A phenylalanine on a helix of the target offers a binder a broad, nonpolar ring to lean against. Around it lie leucines, an arginine, and loops carrying lysines, a proline and a tryptophan. The target is a DeoR family transcriptional regulator from Candidatus Parcubacteria bacterium, possibly just one domain of it, and the binder is a 64-residue helical minibinder. All structures and binding outcomes here are computational estimates, and none has been measured.

Target sequence: MEKERLLYLTNEIYRLTLFFPKKEPLKYKLREIADEILAFFLTFQNPSFEKKELLQTLSKFDVLDGFLEIARAQNWVKGEEILKLQKEYLSLKENLKNYLTQPLFQNQSQNQKENSSLVKIPGATAQFRQEKIIQFLKEKGKAQVWEIKQQLFPQISKRTLRRDFESLVEQGLVERVGESNNTFYRLKSNG

Starting binder: MKDLEKMSTDELEDYLDYLLDQMDYYYELYEANRGTYLGEKYMEKYWAYFDEGMEVYDILMERQ

Computed backbone of the complex, before any changes:
Amino acid sequence: MEKERLLYLTNEIYRLTLFFPKKEPLKYKLREIADEILAFFLTFQNPSFEKKELLQTLSKFDVLDGFLEIARAQNWVKGEEILKLQKEYLSLKENLKNYLTQPLFQNQSQNQKENSSLVKIPGATAQFRQEKIIQFLKEKGKAQVWEIKQQLFPQISKRTLRRDFESLVEQGLVERVGESNNTFYRLKSNG
Amino acid sequence: MKDLEKMSTDELEDYLDYLLDQMDYYYELYEANRGTYLGEKYMEKYWAYFDEGMEVYDILMERQ
């Protein structure tokens, strides 16, 4: 699934960059970085968690997006074509980013709610999000909502994540500490 | 507007090269006339050649 989307997007990079100025080096830099991202997905068959390669690939998505933004500013091609590609690559990046955090959730088999029989899709359900938040709090000790958005669920609104935290507090798993601008959350002691 | 589907593959490839050359030419004219009405008219021509080029490319890819 992701391989086929990425192959299509790589072909779209080649299509649009054909219309860049003939001697423009960004044409070839875009093709090169798109090819490298594609190559990662084509060769990544083993569920081995080579975190370094995944992180390097996430960085390549950021480089690609920056190059596309430069090209968009030049009006070499219609900006809507660039924005469409940027949106599609961002979607793939976020899926990959969420996959990277799956192992942390899987290593946390002592889920206090017995949902271990369910296979979770990144960013899919409140239950999945709340389990990932618990794992994050076990690892980091505490968190603010913006940290969870930034590191775990960038596609999820802060409002939704606040509701997730409130649900965890109602369940007795997490406690809210502080006031207003300094509010953070941590695991509640079951002692 | 040419009847692109009646053109041979070789003719379309030559036409695409022509369209890319026209885009280069009008982009340079646009840059030299930024912020003026004339620059905007050059950019309109640029977009017309771009749209035609995209259509030619798509036909060429369908033939492969």
């Amino acid at each position: 699934m992701e391989k086929e989307r990425l192959l299509y997007l790589t072909n779209e990079i080649y299509r649009l960059t054909l219309f860049f100025p003939k001697k423009e080096p960004l044409k070839y830099k875009l093709r090169e970085i798109a090819d490298e991202i594609l190559a990662f997905f084509l060769t990544f068959q083993n569920p081995s968690f080579e975190k370094k390669e995944l992180l390097q690939t996430l960085s390549k998505f950021d480089v690609l997006d920056g190059f596309l933004e430069i090209a968009r500013a030049q009006n070499w091609v219609k900006g809507e074509e660039i924005l469409k590609l940027q949106k599609e690559y961002l979607s793939l990046k976020e899926n990959l980013k969420n996959y990277l955090t799956q192992p942390l959730f899987q290593n946390q088999s002592q889920n206090q709610k017995e949902n271990s029989s369910l296979v979770k899709i990144p960013g899919a359900t409140a239950q999945f999000r709340q389990e990932k938040i618990i794992q994050f709090l076990k690892e980091k000790g505490k968190a603010q909502v913006w940290e969870i958005k930034q590191q775990l669920f960038p596609q999820i609104s802060k409002r939704t994540l606040r509701r997730d935290f409130e649900s965890l507090v109602e369940q007795g798993l997490v406690e809210r500490v502080g006031e207003s601008n300094n509010t953070f959350y941590r695991l509640k002691s079951n002692g | 507007m040419k009847d692109l589907e009646k053109m041979s593959t070789d003719e379309l490839e030559d036409y695409l090269d022509y369209l890319l050359d026209q885009m280069d030419y009008y982009y340079e004219l646009y840059e030299a006339n930024r912020g003026t009405y004339l620059g905007e008219k050059y950019m309109e021509k640029y977009w017309a050649y771009f749209d035609e080029g995209m259509e030619v490319y798509d036909i060429l890819m369908e033939r492969q």

The phenylalanine is the target's Phe19. At the start, the binder surrounds it with Leu16, Leu20 and Met23 from helix 1 and Phe50 and Met54 from helix 2. Binder Tyr27, Tyr46 and Trp47 meet the target's stretch from Gln74 to Lys78, while binder Asp21, Asp51 and Asp58 form salt bridges with target Lys22, Lys78 and Arg15, respectively. Each trial edits the running best, which is initially this design.

The binder is altered by F50Y, and its predicted grip on the target tightens. Phe50, on helix 2, rests against the target's Phe19, Val77 and Lys78. Tyrosine keeps those contacts and adds a hydrogen bond to target Glu81, while binder Tyr57 gains contact with Phe19. The likely advantage is a polar hydroxyl added without sacrificing the aromatic ring. F50Y is carried forward.

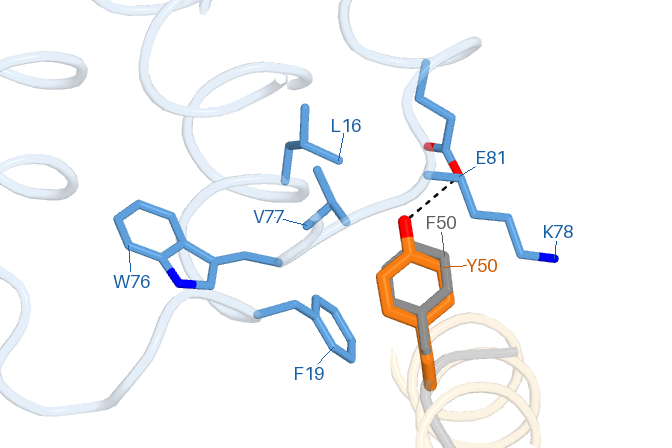
F50Y near target Phe19, Val77, Lys78 and Glu81, with the old side chain gray, the new one orange and target residues blue. Throughout, dashed lines are the polar contacts of just the one model drawn; only those that persist from model to model count as bonds in the text.

After L20E, the binder is expected to show a large loss in affinity relative to the running best. Leu20, on helix 1, lies against the target's Leu18 and Phe19. With glutamate there, the complex cannot be modelled reliably, so the new contacts are unknown. Burying a charge against nonpolar side chains is costly, which probably explains the loss. Leucine stays.

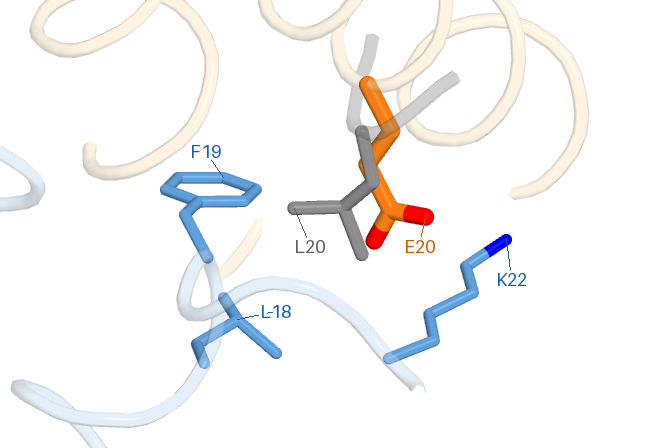
L20E with target Leu18, Phe19 and Lys22.

The Y46R variant is predicted to be better able to bind the target. Tyr46, on helix 2, touches target Trp76 and hydrogen bonds to its backbone. Arginine gives up the packing but keeps the bond, and its long, donor-rich side chain also reaches the backbone of target Phe19. On helix 1, binder Asp24 now meets target Lys22 and bonds to its backbone, and binder Tyr27 meets target Pro21. Either set of changes could contribute. Y46R joins F50Y in the running best.

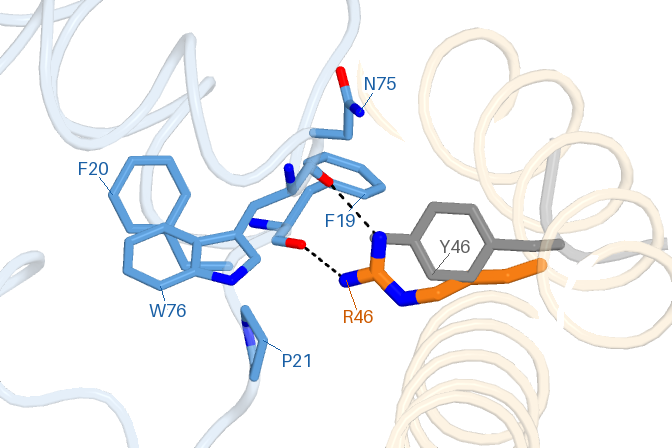
Y46R with target Phe19, Pro21, Asn75 and Trp76.

Following W47Q, modelled binding is sharply reduced. Trp47, on helix 2, spreads its indole across the target's Asn75, Trp76, Val77 and Lys78, whereas glutamine only grazes Asn75 and Lys78. A smaller, flexible, polar side chain apparently cannot cover this loop as a broad ring does. Tryptophan is retained.

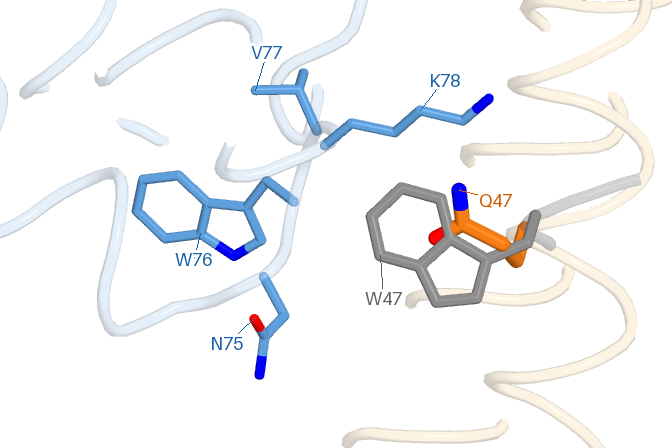
W47Q with target Asn75, Trp76, Val77 and Lys78.

D24M yields a binder predicted to grip less firmly than the running best. Asp24, on helix 1, sits against target Lys22 and hydrogen bonds to its backbone; methionine loses the bond and only brushes that residue. Binder Tyr50 gains packing with target Glu81, but binder Tyr27 and Trp47 lose target Pro21 and Asn75, respectively. The missing polar anchor is a plausible cause, and the edit is dropped.

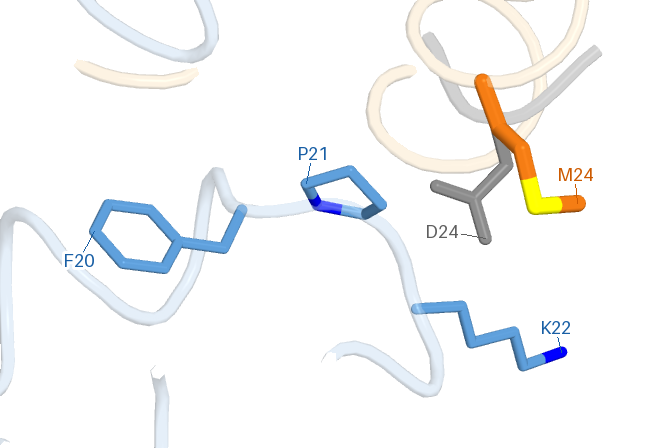
D24M with target Phe20, Pro21 and Lys22.

When the binder is altered by M43A, its computed grip stays about as it was. Met43, on helix 2, has only a glancing contact with target Asn75, and alanine has no lasting contact. The methionine seems to contribute little in this design, but removing it brings no gain, so the running best stands.

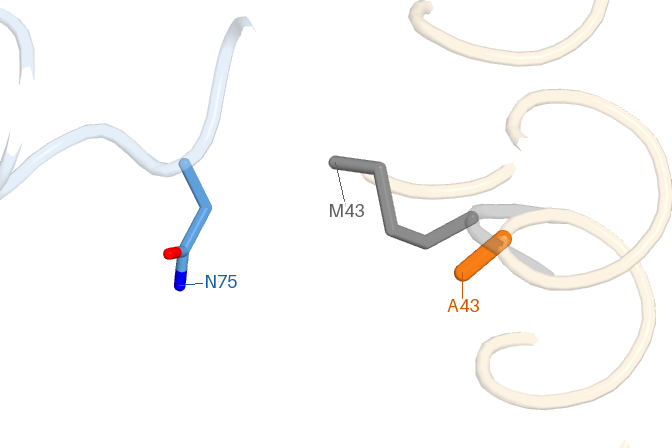
M43A with target Asn75.

After R46A, the binder shows a large predicted loss in affinity. Arginine's hydrogen bonds to the backbone of target Phe19 and Trp76 disappear, since a methyl group has neither the reach nor a donor. Binder Leu16 also loses target Phe19, and binder Asp24 loses its packing with target Lys22. A new hydrogen bond from binder Tyr30 to target Asn75 evidently does not compensate. Arg46 stays.

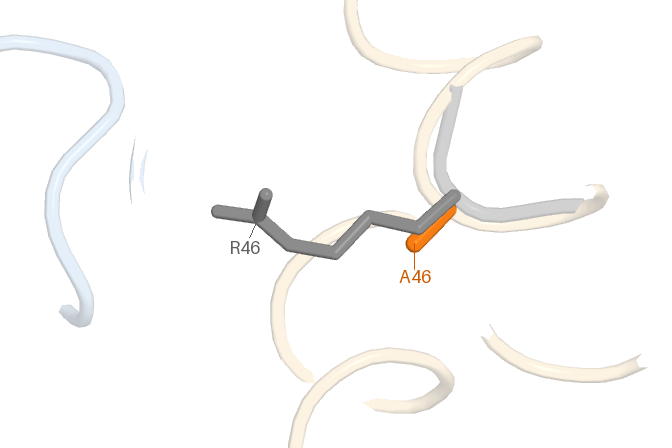
R46A, with the old binder laid onto the new pose and no target residue near enough to draw.

The M54Y variant is expected to be less able to bind. Met54, on helix 2, fits against the target's Arg15, Leu16 and Phe19. Tyrosine keeps Arg15 and Phe19 and hydrogen bonds to the backbone of target Gln155, outside the original site, but loses target Leu16. The binder's own Leu16 also parts from Phe19. A flexible chain probably suits this spot better than a rigid ring, and methionine is kept.

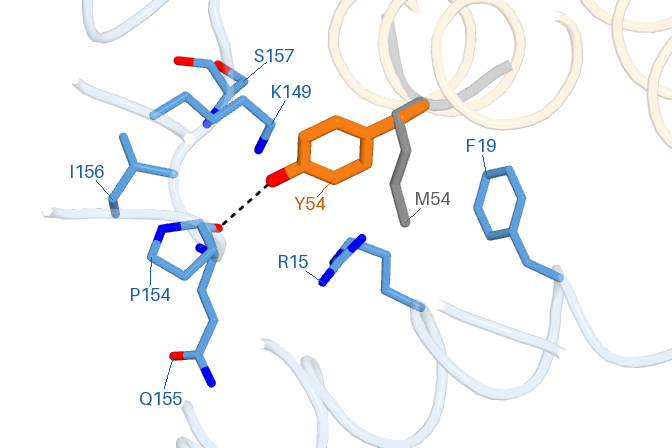
M54Y near target Arg15, Phe19 and Gln155, with the old binder laid onto the new pose.

Following L20V, predicted binding is reduced. Leucine spans the target's Leu18 and Phe19, while the shorter valine reaches only Phe19. Valine is also less favorable in a helix. Taken with L20E, this suggests that the position needs both nonpolar character and sufficient length. The running best keeps leucine.

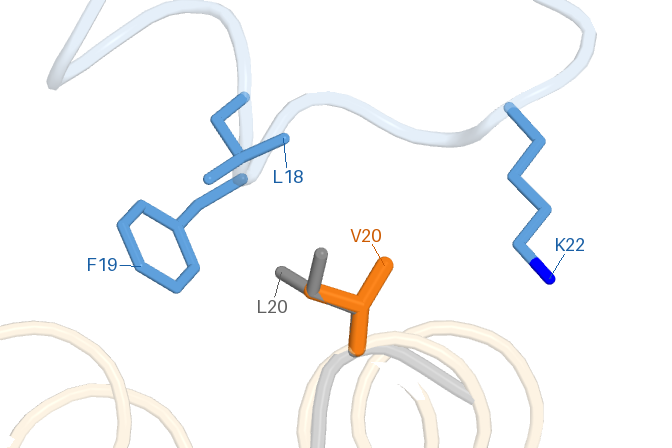
L20V near target Leu18, Phe19 and Lys22, with the old binder laid onto the new pose.

D21Y yields a binder expected to grip about as firmly as the running best. Asp21, on helix 1, forms a salt bridge with target Lys22, and tyrosine makes no persistent contact in its place. Exposed salt bridges often contribute little because water competes for both charges, which may be the case here. The edit is not adopted.

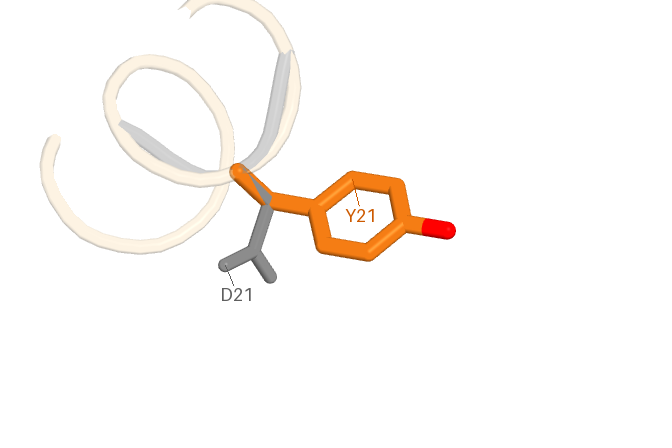
D21Y, with the old binder laid onto the new pose and no target residue within drawing range.

The binder is altered by D24V, and its modelled grip loosens greatly. Valine's side chain cannot hydrogen bond to the backbone of target Lys22 and makes only faint contact with that residue. Binder Leu16 and Tyr27 also lose target Phe19 and Pro21, respectively. As with methionine, removing the aspartate seems to unsettle contacts well beyond its own. Asp24 remains.

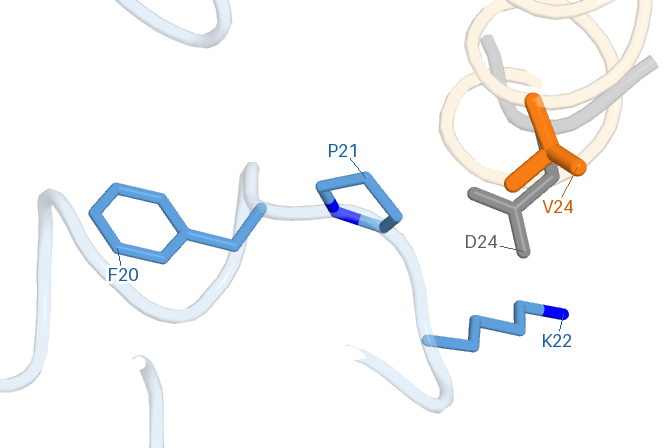
D24V beside target Phe20, Pro21 and Lys22.

After D24H, the binder is predicted to lose a great deal of affinity relative to the running best. Histidine lies against the target's Pro21 and Lys22 but does not reproduce aspartate's backbone bond. Binder Leu16 again loses target Phe19, and binder Tyr27 loses target Pro21. Polarity alone thus appears insufficient, and the short carboxylate's geometry or charge may be what matters. The edit is set aside.

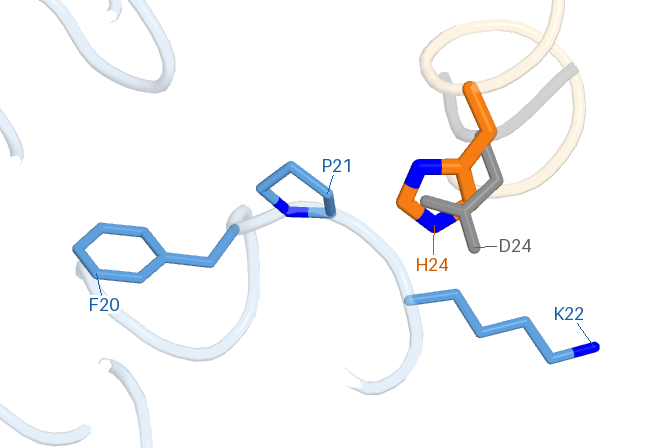
D24H beside target Phe20, Pro21 and Lys22.

The R46H variant is predicted to be better able to bind than the running best. Histidine keeps the hydrogen bond to the backbone of target Trp76 but loses the one to target Phe19. Binder Met43 settles against target Asn75, while binder Asp24 and Tyr27 lose packing with target Lys22 and Pro21, respectively. These contacts do not readily explain the gain. Still, tyrosine, arginine and histidine all bond to Trp76 and alanine cannot, so that bond may be the shared requirement. His46 is carried forward with Tyr50.

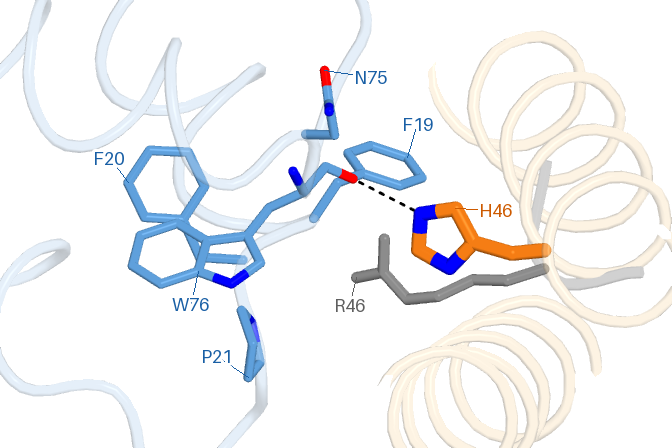
R46H with target Phe19, Pro21, Asn75 and Trp76.

Following D24W, computed binding is greatly reduced. In the running best, Asp24 touches target Pro21 and bonds to the backbone of target Lys22. Tryptophan covers the target's Phe20, Pro21 and Lys22 and bonds to the backbone of Phe20 instead, while binder Leu16 loses target Phe19. Every replacement tried here forfeits the Lys22 bond, and wider contact apparently cannot make up for it. Aspartate stays.

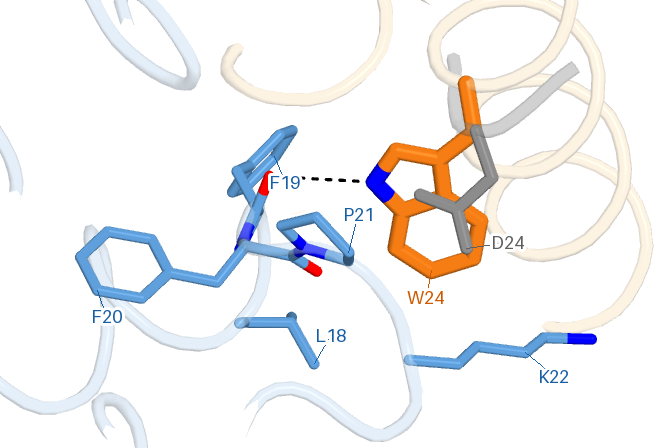
D24W with target Leu18, Phe19, Phe20, Pro21 and Lys22.

K41R yields a binder predicted to grip less firmly than the running best. Neither lysine nor arginine at this helix 2 position keeps in contact with the target, and both are positively charged. The contacts offer no explanation for the loss, and lysine is retained.

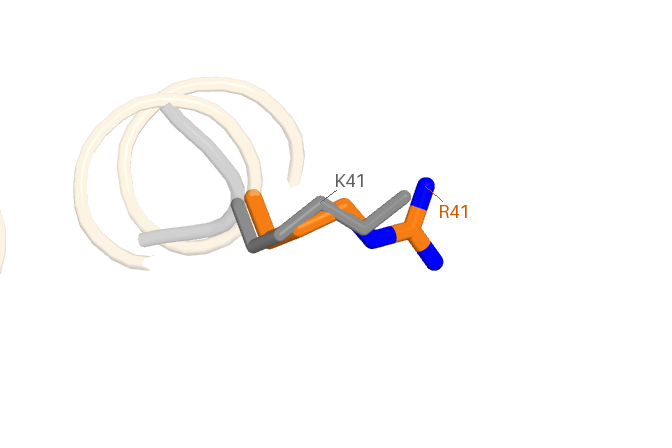
K41R, with no target residue close enough to draw.

With the binder altered by E28D, its expected grip is essentially unchanged. The edit shortens an acidic side chain on helix 1, and neither version has a lasting contact with the target. That fits a position outside the interface, and the running best keeps Glu28.

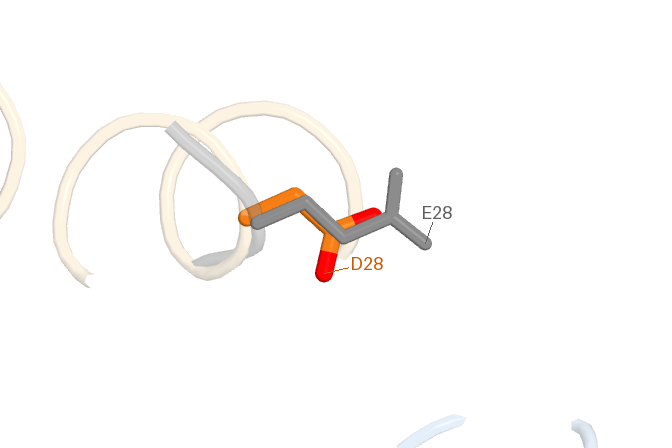
E28D, with no target residue near enough to show.

After W47S, the binder shows a predicted loss in affinity relative to the running best. Tryptophan covers the target loop from Asn75 to Lys78, whereas serine only skims Lys78. Binder Met43 loses target Asn75, although binder Tyr30 gains a hydrogen bond to it. As with glutamine, the loss of the broad indole surface is the likely cause, and Trp47 stays.

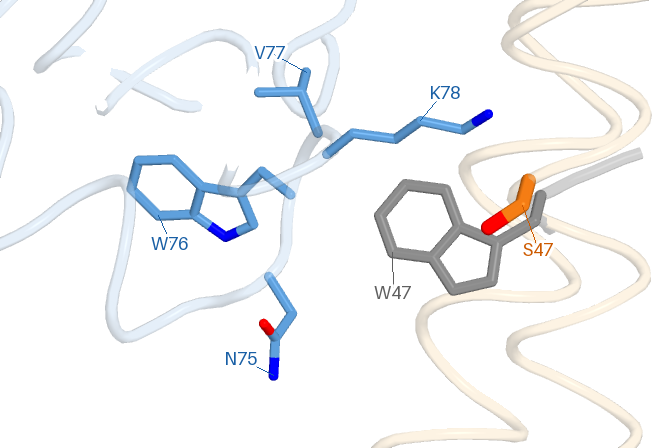
W47S with target Asn75, Trp76, Val77 and Lys78.

The overall best is F50Y+Y46H, with position 46 reached by way of arginine. It is predicted to bind far better than the starting design, and its interface is modelled with confidence. Tyr50's hydrogen bond to target Glu81 does not appear in this final model, so that explanation for F50Y remains tentative.

Final binder: MKDLEKMSTDELEDYLDYLLDQMDYYYELYEANRGTYLGEKYMEKHWAYYDEGMEVYDILMERQ

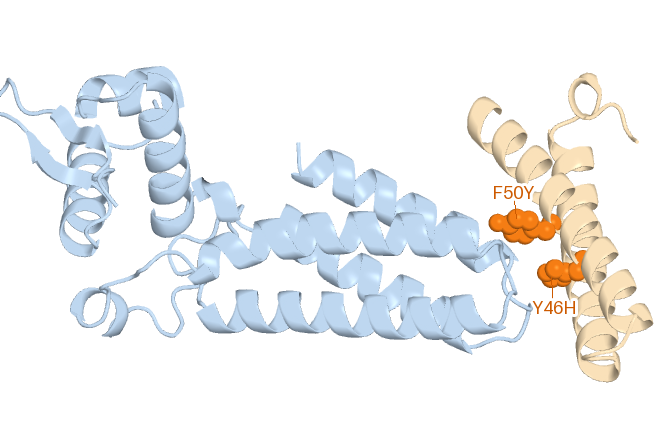
The whole final complex, with the target pale blue, the binder pale orange and side chains that differ from the start as orange spheres.

For this target, the predictions favor a close-fitting, largely nonpolar surface around its Phe19: leucine at binder position 20, flexible methionine at 54 and tyrosine at 50. Binder Leu16, Met23 and Tyr57 complete that surface, though they are never edited. Along the target's Asn75 to Lys78 loop, the predictions favor tryptophan at binder position 47 and a side chain at 46 that can hydrogen bond to the Trp76 backbone, with histidine the best of those tried. At binder position 24, they favor aspartate bonded to the backbone of target Lys22.

The salt bridge from binder Asp21 appears dispensable, while those from Asp51 and Asp58 are untested. Binder positions 28 and 43 tolerate the edits tried, but arginine at 41 is disfavored for no evident reason. Above all, the predictions argue against a negative charge or a shorter chain at 20, a rigid ring at 54, smaller polar residues at 47, alanine at 46, and trading Asp24 for a nonpolar or aromatic side chain.